# Binder replacements against an archaeal CMP/dCMP-type deaminase domain-containing protein

Target sequence: MSQQFLAWVAVSMGKIERPSLESLIMDFAMSLTRRATCKRAQFSCVVTSEDMTQIYGFGYNGTARGFSHDDCKFDQPGNCQCVHAEQNALIKVRVNDPRKVVFVTGQPCVTCAKLIINSGASKVYYRSAYRSDEGLELFKKAGVEIERV

Starting binder: QSPETRRDEALLASAVAAFIEAVRRWKHYLDNPDEDNPAIDQAILDALERSLQQILAALDRLDARQ

Folding the sequences together gives this model.
């Protein structure tokens, strides 16, 4: 074995980084987006304990039970038939933890940001920033930490 | 609620529990950096991936019955 091969093996082992806990949970959230049945956008949300060792709930966007996506009017503001991923996740949370951590695959709208704040979130992780920053500005004002992962 | 739906819901709950246990093991390992062991790292990451695939498979079966 050449010295170059042994050096290459040592560098490879020394350069492997351990994924952070928040990146693992965000990757879980990203995998859930395939479950969203909305024609235009697929989002998910995961709610955890502060130390991320408990999942309190998760959800993805879709119509209310018994409604069809064919009736959704995405081109008219205020006519969306979808329950947002954040809303679907939060209604499944059965604990009064005041320091929850919320993972959203896309930046939340103003309404969902308010719901996250009132749910007792201490931190929000998000991945996609293609939306308006209005929801993120609400987190800043409320003292909820935000981080893109 | 059919017996197949109850089974898939139980499998989902079990897979989520396995995912969370792997997350707890990974958190412990991150909190204890002097315990660097690549084989243990890989075993935990493999458990995360396996449990994730079980979650997605259970969700696929549940959605197919709606």
């Amino acid at each position: 074995m050449s010295q170059q091969f042994l050096a290459w093996v040592a560098v490879s082992m020394g350069k492997i980084e351990r994924p952070s806990l928040e990146s693992l949970i965000m990757d879980f959230a990203m995998s859930l987006t395939r479950r969203a049945t909305c024609k235009r956008a697929q989002f998910s949300c995961v709610v955890t304990s502060e130390d991320m060792t408990q999942i309190y709930g998760f959800g993805y966007n879709g119509t209310a039970r018994g409604f069809s996506h064919d009736d959704c009017k995405f081109d008219q503001p205020g006519n969306c038939q979808c329950v947002h991923a954040e809303q679907n996740a939060l209604i499944k949370v059965r604990v009064n933890d005041p320091r929850k951590v919320v993972f959203v695959t896309g930046q939340p709208c103003v309404t969902c940001a308010k719901l996250i704040i009132n749910s007792g979130a201490s931190k929000v992780y998000y991945r996609s920033a293609y939306r308006s920053d209005e929801g993120l500005e609400l987190f800043k004002k409320a003292g909820v930490e935000i981080e893109r992962v | 609620q059919s017996p197949e739906t109850r089974r898939d819901e139980a499998l989902l709950a079990s897979a989520v529990a396995a995912f969370i246990e792997a997350v707890r093991r990974w958190k412990h390992y991150l909190d204890n950096p002097d315990e660097d062991n690549p084989a243990i790292d890989q075993a935990i990451l493999d458990a995360l991936e396996r449990s994730l695939q079980q979650i997605l498979a259970a969700l696929d079966r549940l959605d197919a019955r709606q």

All structures and binding effects described here are computed, not measured.

## Step 1: Trp26Met + Glu35Asp + Leu52Lys + Asp60Glu

What happens when both binder helices and a loop change together?

Result: The combination is predicted to be very harmful. No reliable binding arrangement emerges. Originally, binder Trp26 hydrogen-bonds to the backbone of target Pro19, Leu52 rests on target Phe28, and Asp60 pairs with target Arg35. Methionine cannot donate tryptophan's hydrogen bond, but no single replacement can be blamed.

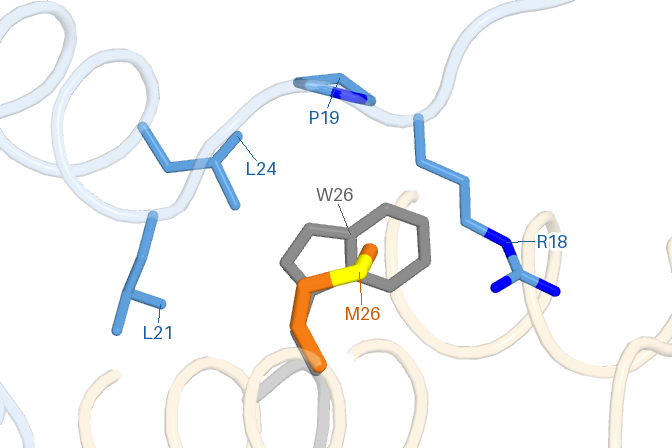
Trp26Met overlaid on the earlier pose near target Arg18, Pro19 and Leu24, with the old side chain gray, the new orange and target residues blue. These views use one predicted model apiece and draw its polar contacts as dashes; the text goes by what most predictions agree on, which may be fewer bonds.

## Step 2: Arg24His

Can histidine stand in for this first-helix arginine?

Result: The variant underperforms in silico. Binder Arg24 lies against target Thr53 and hydrogen-bonds to its backbone. The shorter histidine may not reach, although the variant's placement is too uncertain to tell.

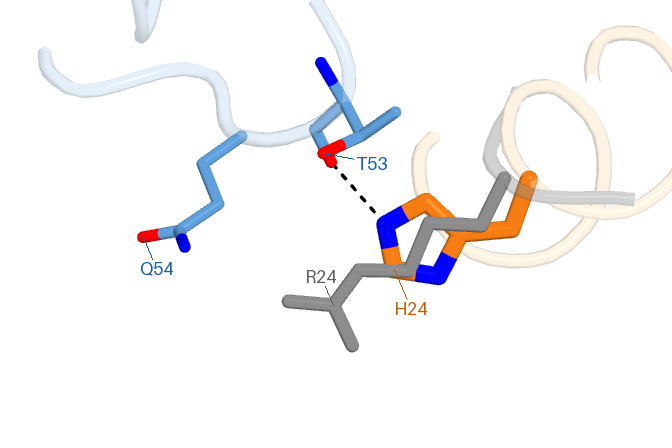
Arg24His beside target Thr53 and Gln54.

## Step 3: Phe19Lys

How does lysine fare in place of a first-helix aromatic ring?

Result: It is predicted to be harmful. Binder Phe19 sits against target Phe28 and Ile55, and the variant finds no dependable position. A charged tip probably suits this nonpolar patch poorly.

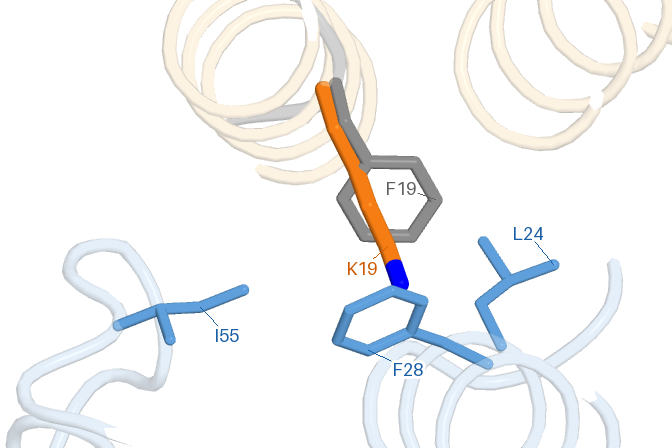
Phe19Lys overlaid on the earlier pose, with target Leu24, Phe28 and Ile55.

## Step 4: Asp36Ala

What does removing a negative charge from the binder's loop do?

Result: This variant outperforms the start by a wide margin in silico and becomes the working design. Binder Asp36 forms a salt bridge with target Arg18, which alanine only grazes. Elsewhere, binder Leu45 gains target Trp8, while binder Leu59 leaves target Arg35. Binder Asp41 already pairs with that same Arg18, so a second acid may be redundant, but the contacts do not clearly explain so large a gain.

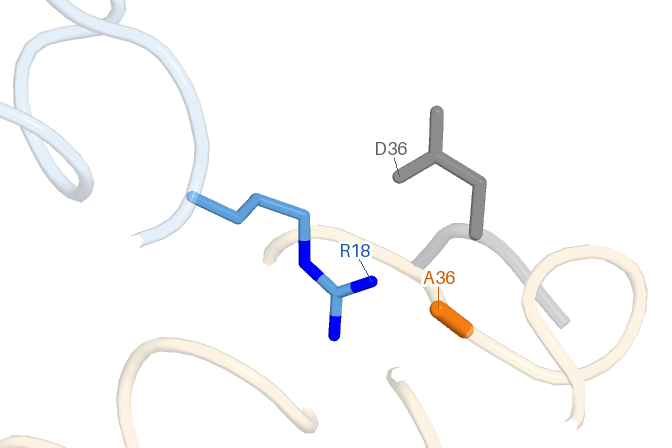
Asp36Ala beside target Arg18.

## Step 5: Arg24Lys + Lys27Val + Leu59Gln + Gln66Val

How do these replacements in the helices and tail perform?

Result: Together they are predicted to be very harmful. The complex cannot be modelled reliably. In the working design, Arg24 and Lys27 touch target Thr53, and Leu59 meets target Phe58. Shortening Lys27 and making Leu59 polar could both cost packing.

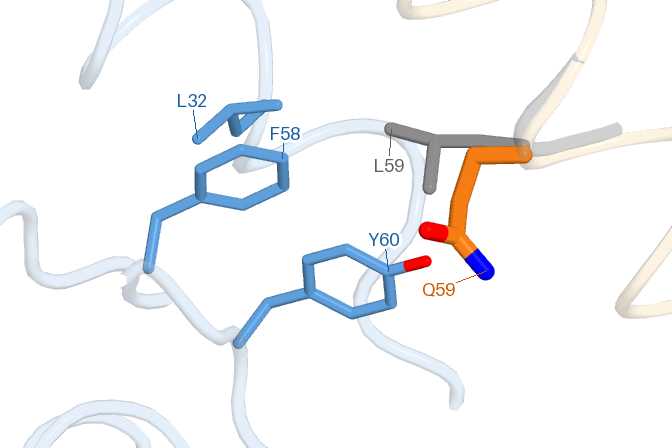
Leu59Gln overlaid on the earlier pose, with target Leu32, Phe58 and Tyr60.

## Step 6: Val16Lys

What if this first-helix valine becomes long and charged?

Result: The design underperforms badly in silico. Binder Val16 nestles against target Ile55 and Phe58, whereas lysine keeps only Phe58. Partly burying a charge here is probably costly.

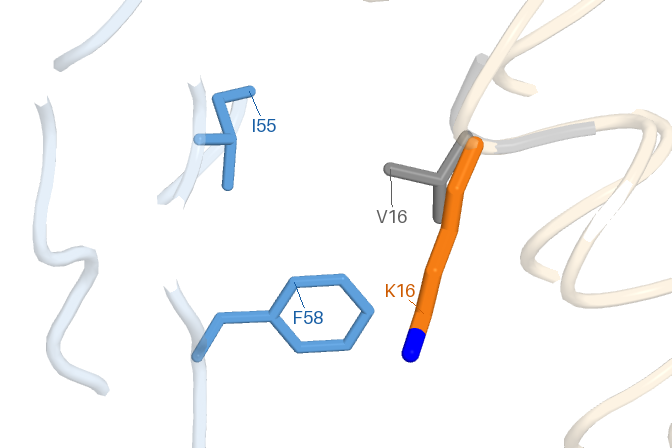
Val16Lys beside target Ile55 and Phe58.

## Step 7: Val16Arg

How does arginine fare at the same position?

Result: It too is predicted to be very harmful. Arginine keeps target Phe58 and trades packing against target Ile55 for a hydrogen bond to its backbone. Both charged variants suggest that nonpolar fit matters most here.

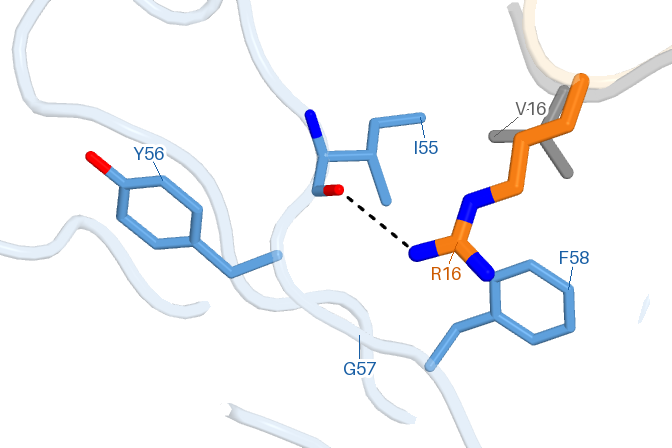
Val16Arg along target Ile55 through Phe58.

## Step 8: Arg24Gly

What follows from removing this first-helix side chain altogether?

Result: Glycine underperforms in silico. The hydrogen bond and packing with target Thr53 vanish, and binder Leu45 loses target Trp8. Glycine's flexibility may also loosen the helix.

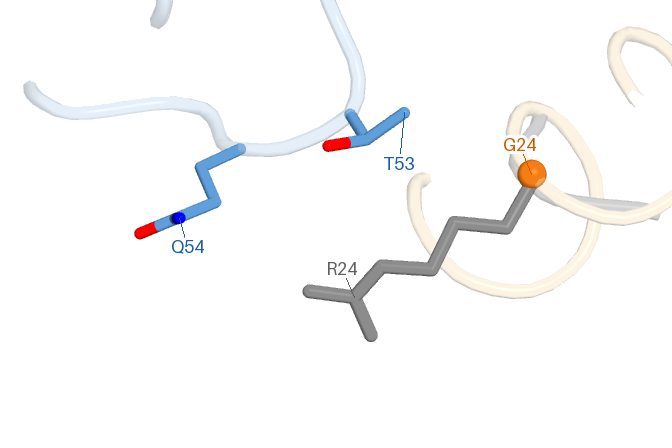
Arg24Gly near target Thr53 and Gln54.

## Step 9: Ile55Leu

Does swapping isomers in the second helix matter?

Result: The swap is predicted to be very harmful. Both side chains touch target Phe28, but binder Leu45, Leu59 and Asp63 lose their contacts with target Trp8, Phe58 and Tyr60, respectively. The different branching may shift how the whole helix sits.

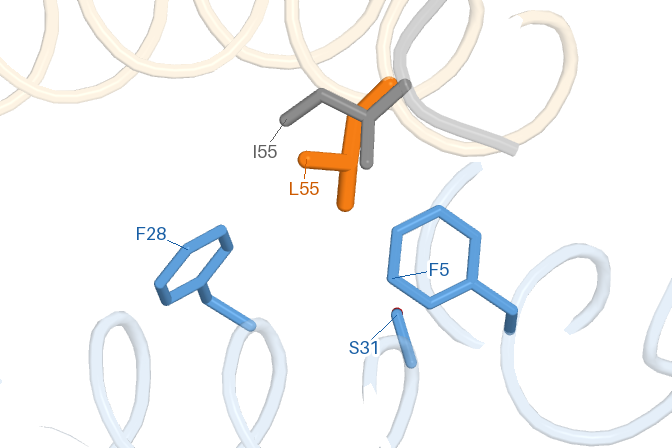
Ile55Leu with the old binder overlaid on the new pose, near target Phe5, Phe28 and Ser31.

## Step 10: Arg24Leu

Can a nonpolar side chain serve at this first-helix position?

Result: Leucine underperforms in silico. It still touches target Thr53 but cannot hydrogen-bond to it, and binder Leu45 loses target Trp8. Alongside histidine and glycine, this suggests a preference for a long, positively charged side chain.

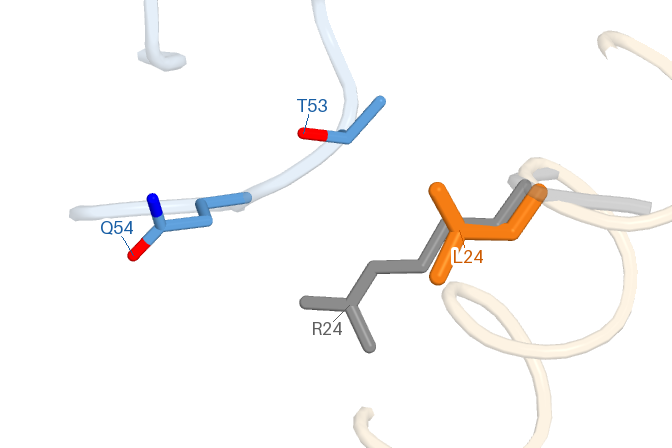
Arg24Leu next to target Thr53 and Gln54.

## Step 11: Phe19Tyr + Leu52Arg + Leu59Met + Asp60Leu

What comes of adding a hydroxyl to the first helix while altering the second?

Result: The set is predicted to be very harmful. Binder Tyr19 and Arg52 keep their predecessors' partners, and Met59 adds target Leu32 and Tyr60. Binder Leu60, however, touches target Arg35 without the former salt bridge. That loss or a buried hydroxyl might outweigh the extra packing.

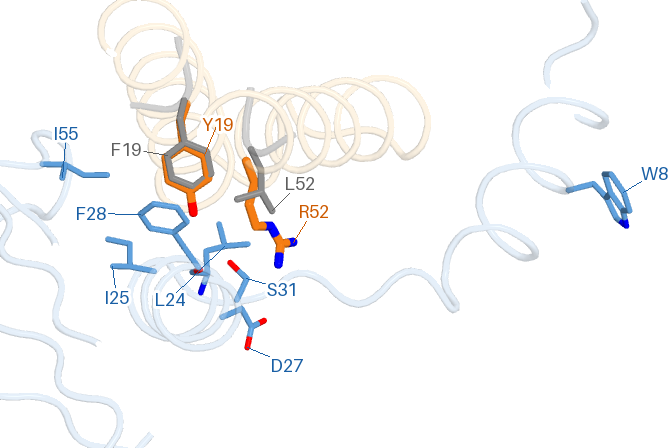
Phe19Tyr + Leu52Arg near target Phe28, Ser31 and Ile55.

## Step 12: Glu49Arg

What does reversing a second-helix charge do?

Result: It is predicted to be harmless, with no clear gain, and is not kept. Binder Glu49 only brushes target Leu6 and Trp8, and arginine makes no lasting contact, so charge probably matters little here.

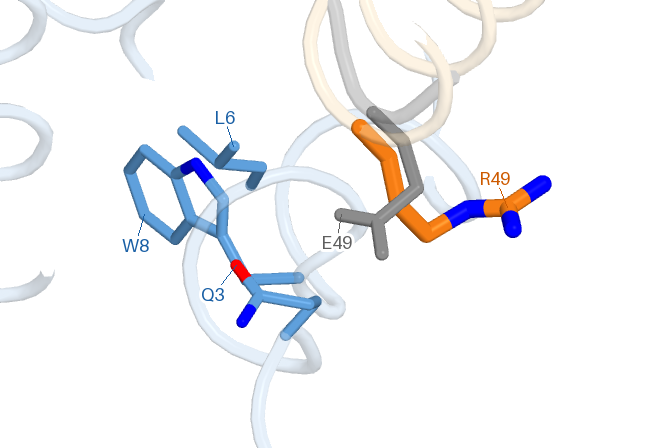
Glu49Arg near target Gln3, Leu6 and Trp8.

## Step 13: Val16Met + Leu45Phe + Leu52Tyr + Leu56Tyr

How do bulkier side chains on both helices fare?

Result: They underperform in silico. Binder Met16 adds target Phe28, but Phe45 gives up target Trp8, Val11 and Ser12. Binder Tyr52 moves from target Phe28 and Ser31 to Phe5, leaving that serine to binder Tyr56. The added bulk seems to rearrange the fit.

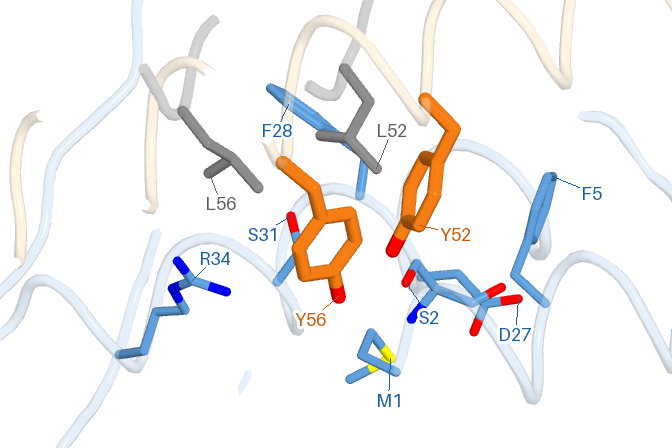
Leu52Tyr + Leu56Tyr near target Phe5, Phe28 and Ser31.

## Step 14: Ile20Asn

What if this first-helix isoleucine turns polar?

Result: The replacement is predicted to be helpful and joins Asp36Ala in the working design. Isoleucine lies along target Thr53, Gln54 and Ile55; asparagine keeps Gln54 and hydrogen-bonds to the Ile55 backbone. Satisfying that backbone may explain the gain. Binder Leu59 also regains target Arg35, although binder Arg24 loses its hydrogen bond.

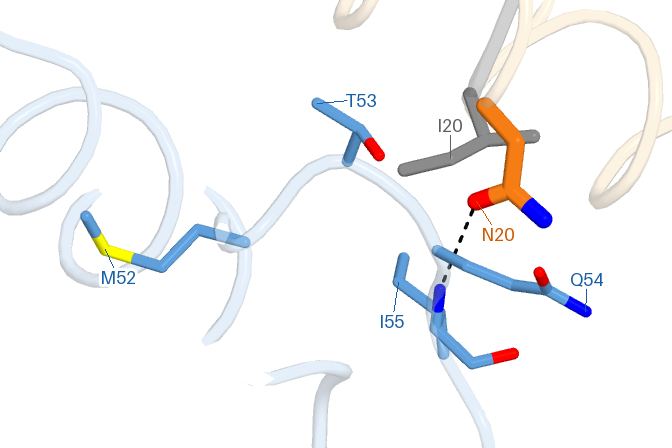
Ile20Asn along target Met52 through Ile55.

## Step 15: Leu12Phe + Asn20Val + Gln42Arg + Ile55Asn

How does the binder respond to two replacements in each helix?

Result: It underperforms severely in silico. No trustworthy complex is predicted. Valine cannot reproduce binder Asn20's hydrogen bond, and Asn55 puts a polar group where the binder meets target Phe28. Either could contribute, as could changing Gln42, which hydrogen-bonds to target Ser12.

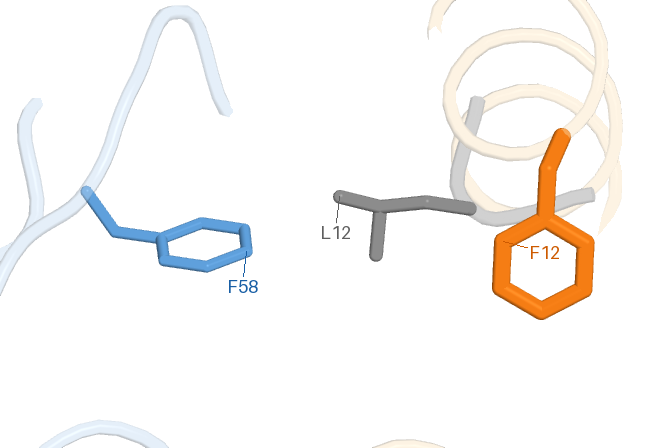
Leu12Phe overlaid on the earlier pose beside target Phe58.

## Step 16: Arg24Lys + Pro38Ile + Leu52Lys + Gln66Gly

What do two helical lysines, a replaced proline and a terminal glycine bring?

Result: The group is predicted to be harmless but no better, and is set aside. Binder Lys24 keeps target Thr53, Ile38 gains target Met13, and Gly66 loses target Arg65. Binder Lys52 still meets target Phe28, probably through its hydrocarbon stem.

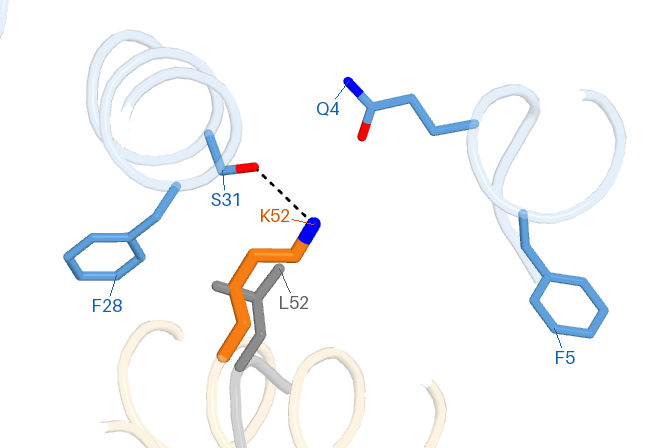
Leu52Lys near target Phe5, Phe28 and Ser31.

## Step 17: Gln66Ala

Does trimming the binder's terminal side chain matter?

Result: Performance is about level in silico, so the working design stays. Alanine loses glutamine's contact with target Arg65, suggesting that this contact contributes little.

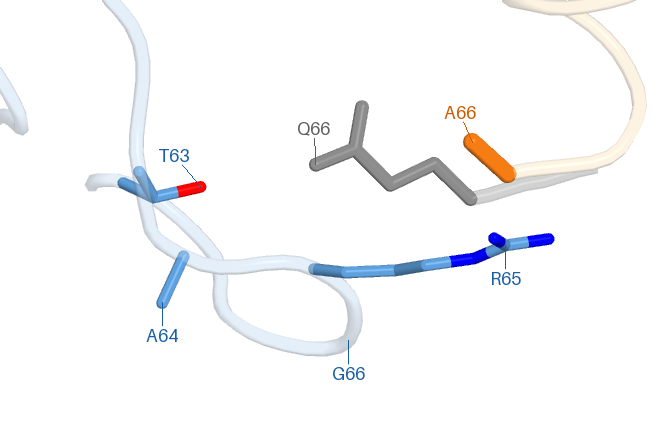
Gln66Ala beside target Thr63 through Gly66.

## Step 18: Leu12Val + Tyr29His + Gln42Ile + Leu48Arg

What happens when first-helix side chains shrink and second-helix ones change polarity?

Result: The combination is predicted to be harmless, without improvement, and is not kept. Binder position 29 loses its backbone hydrogen bond to target Arg18, while Arg48 gains one to the backbone of target Leu24. Binder position 42 trades target Ser12 for Trp8. Gains and losses may cancel.

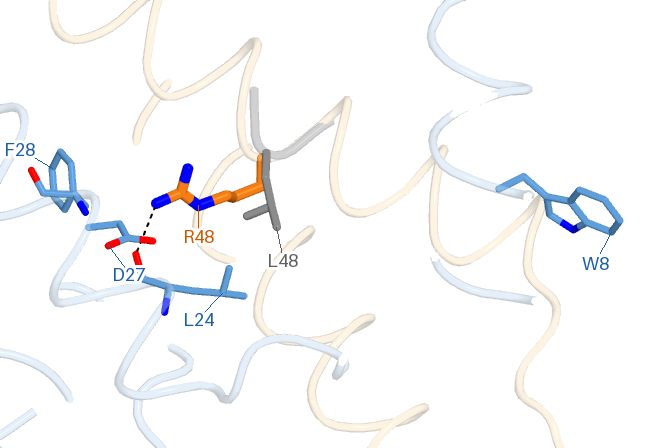
Leu48Arg near target Trp8, Leu24, Asp27 and Phe28.

## Step 19: Asn20Ser + Val23Leu + Leu52Lys + Leu56Asp

How does resizing first-helix side chains combine with adding second-helix charges?

Result: The variant outperforms the working design in silico and replaces it. Binder Ser20 preserves the hydrogen bond to target Ile55, and Leu23 extends valine's packing to target Leu21 and Ile55. Binder Lys52 retains target Phe28. Where Leu56 makes only glancing contact, Asp56 forms salt bridges with target Arg34 and Arg35. Fuller packing and matched charges are plausible causes, but neither is isolated.

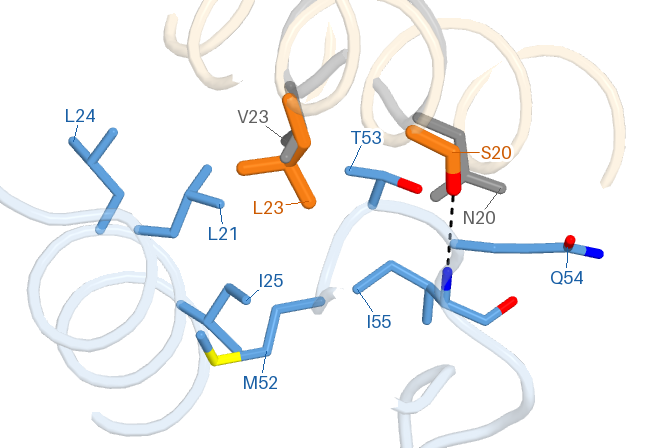
Val23Leu + Asn20Ser near target Leu21, Ile25, Thr53 and Ile55.

## The best design

The best design carries Ile20Ser + Val23Leu + Asp36Ala + Leu52Lys + Leu56Asp and far outperforms the start in silico.

Final sequence: QSPETRRDEALLASAVAAFSEALRRWKHYLDNPDEANPAIDQAILDALERSKQQIDAALDRLDARQ

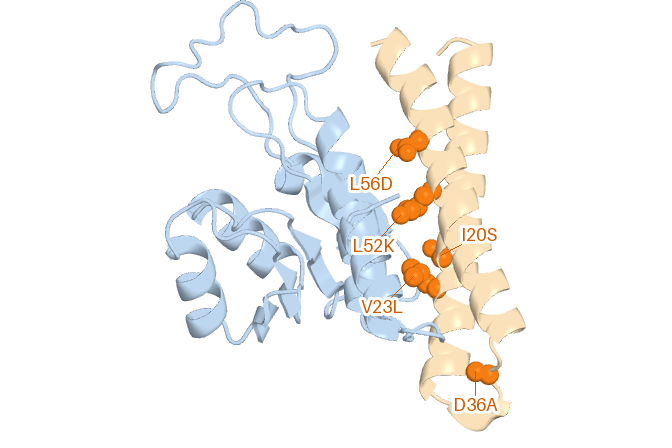
The whole final complex, with the target pale blue, the binder pale orange and side chains differing from the start as orange spheres.

## What does this target want from a binder?

The predictions favor a closely fitted nonpolar center: binder Val16, Phe19 and Ile55 against the patch formed by target Phe28, Ile55 and Phe58. Binder Leu23, Trp26 and Leu48 extend it toward target Leu21 and Leu24.

Around that center, they favor a small hydrogen-bonding side chain at binder position 20 and a long, basic one at 24. In the best model, binder Asp41 pairs with target Arg18, and binder Asp56, Asp60 and Asp63 with target Arg35. Yet alanine is preferred at binder position 36, so a salt bridge alone does not justify keeping a residue.

The predictions argue against positive charges at binder positions 16 and 19, leucine at 55, and histidine, glycine or leucine at 24. Binder positions 49 and 66 appear more forgiving.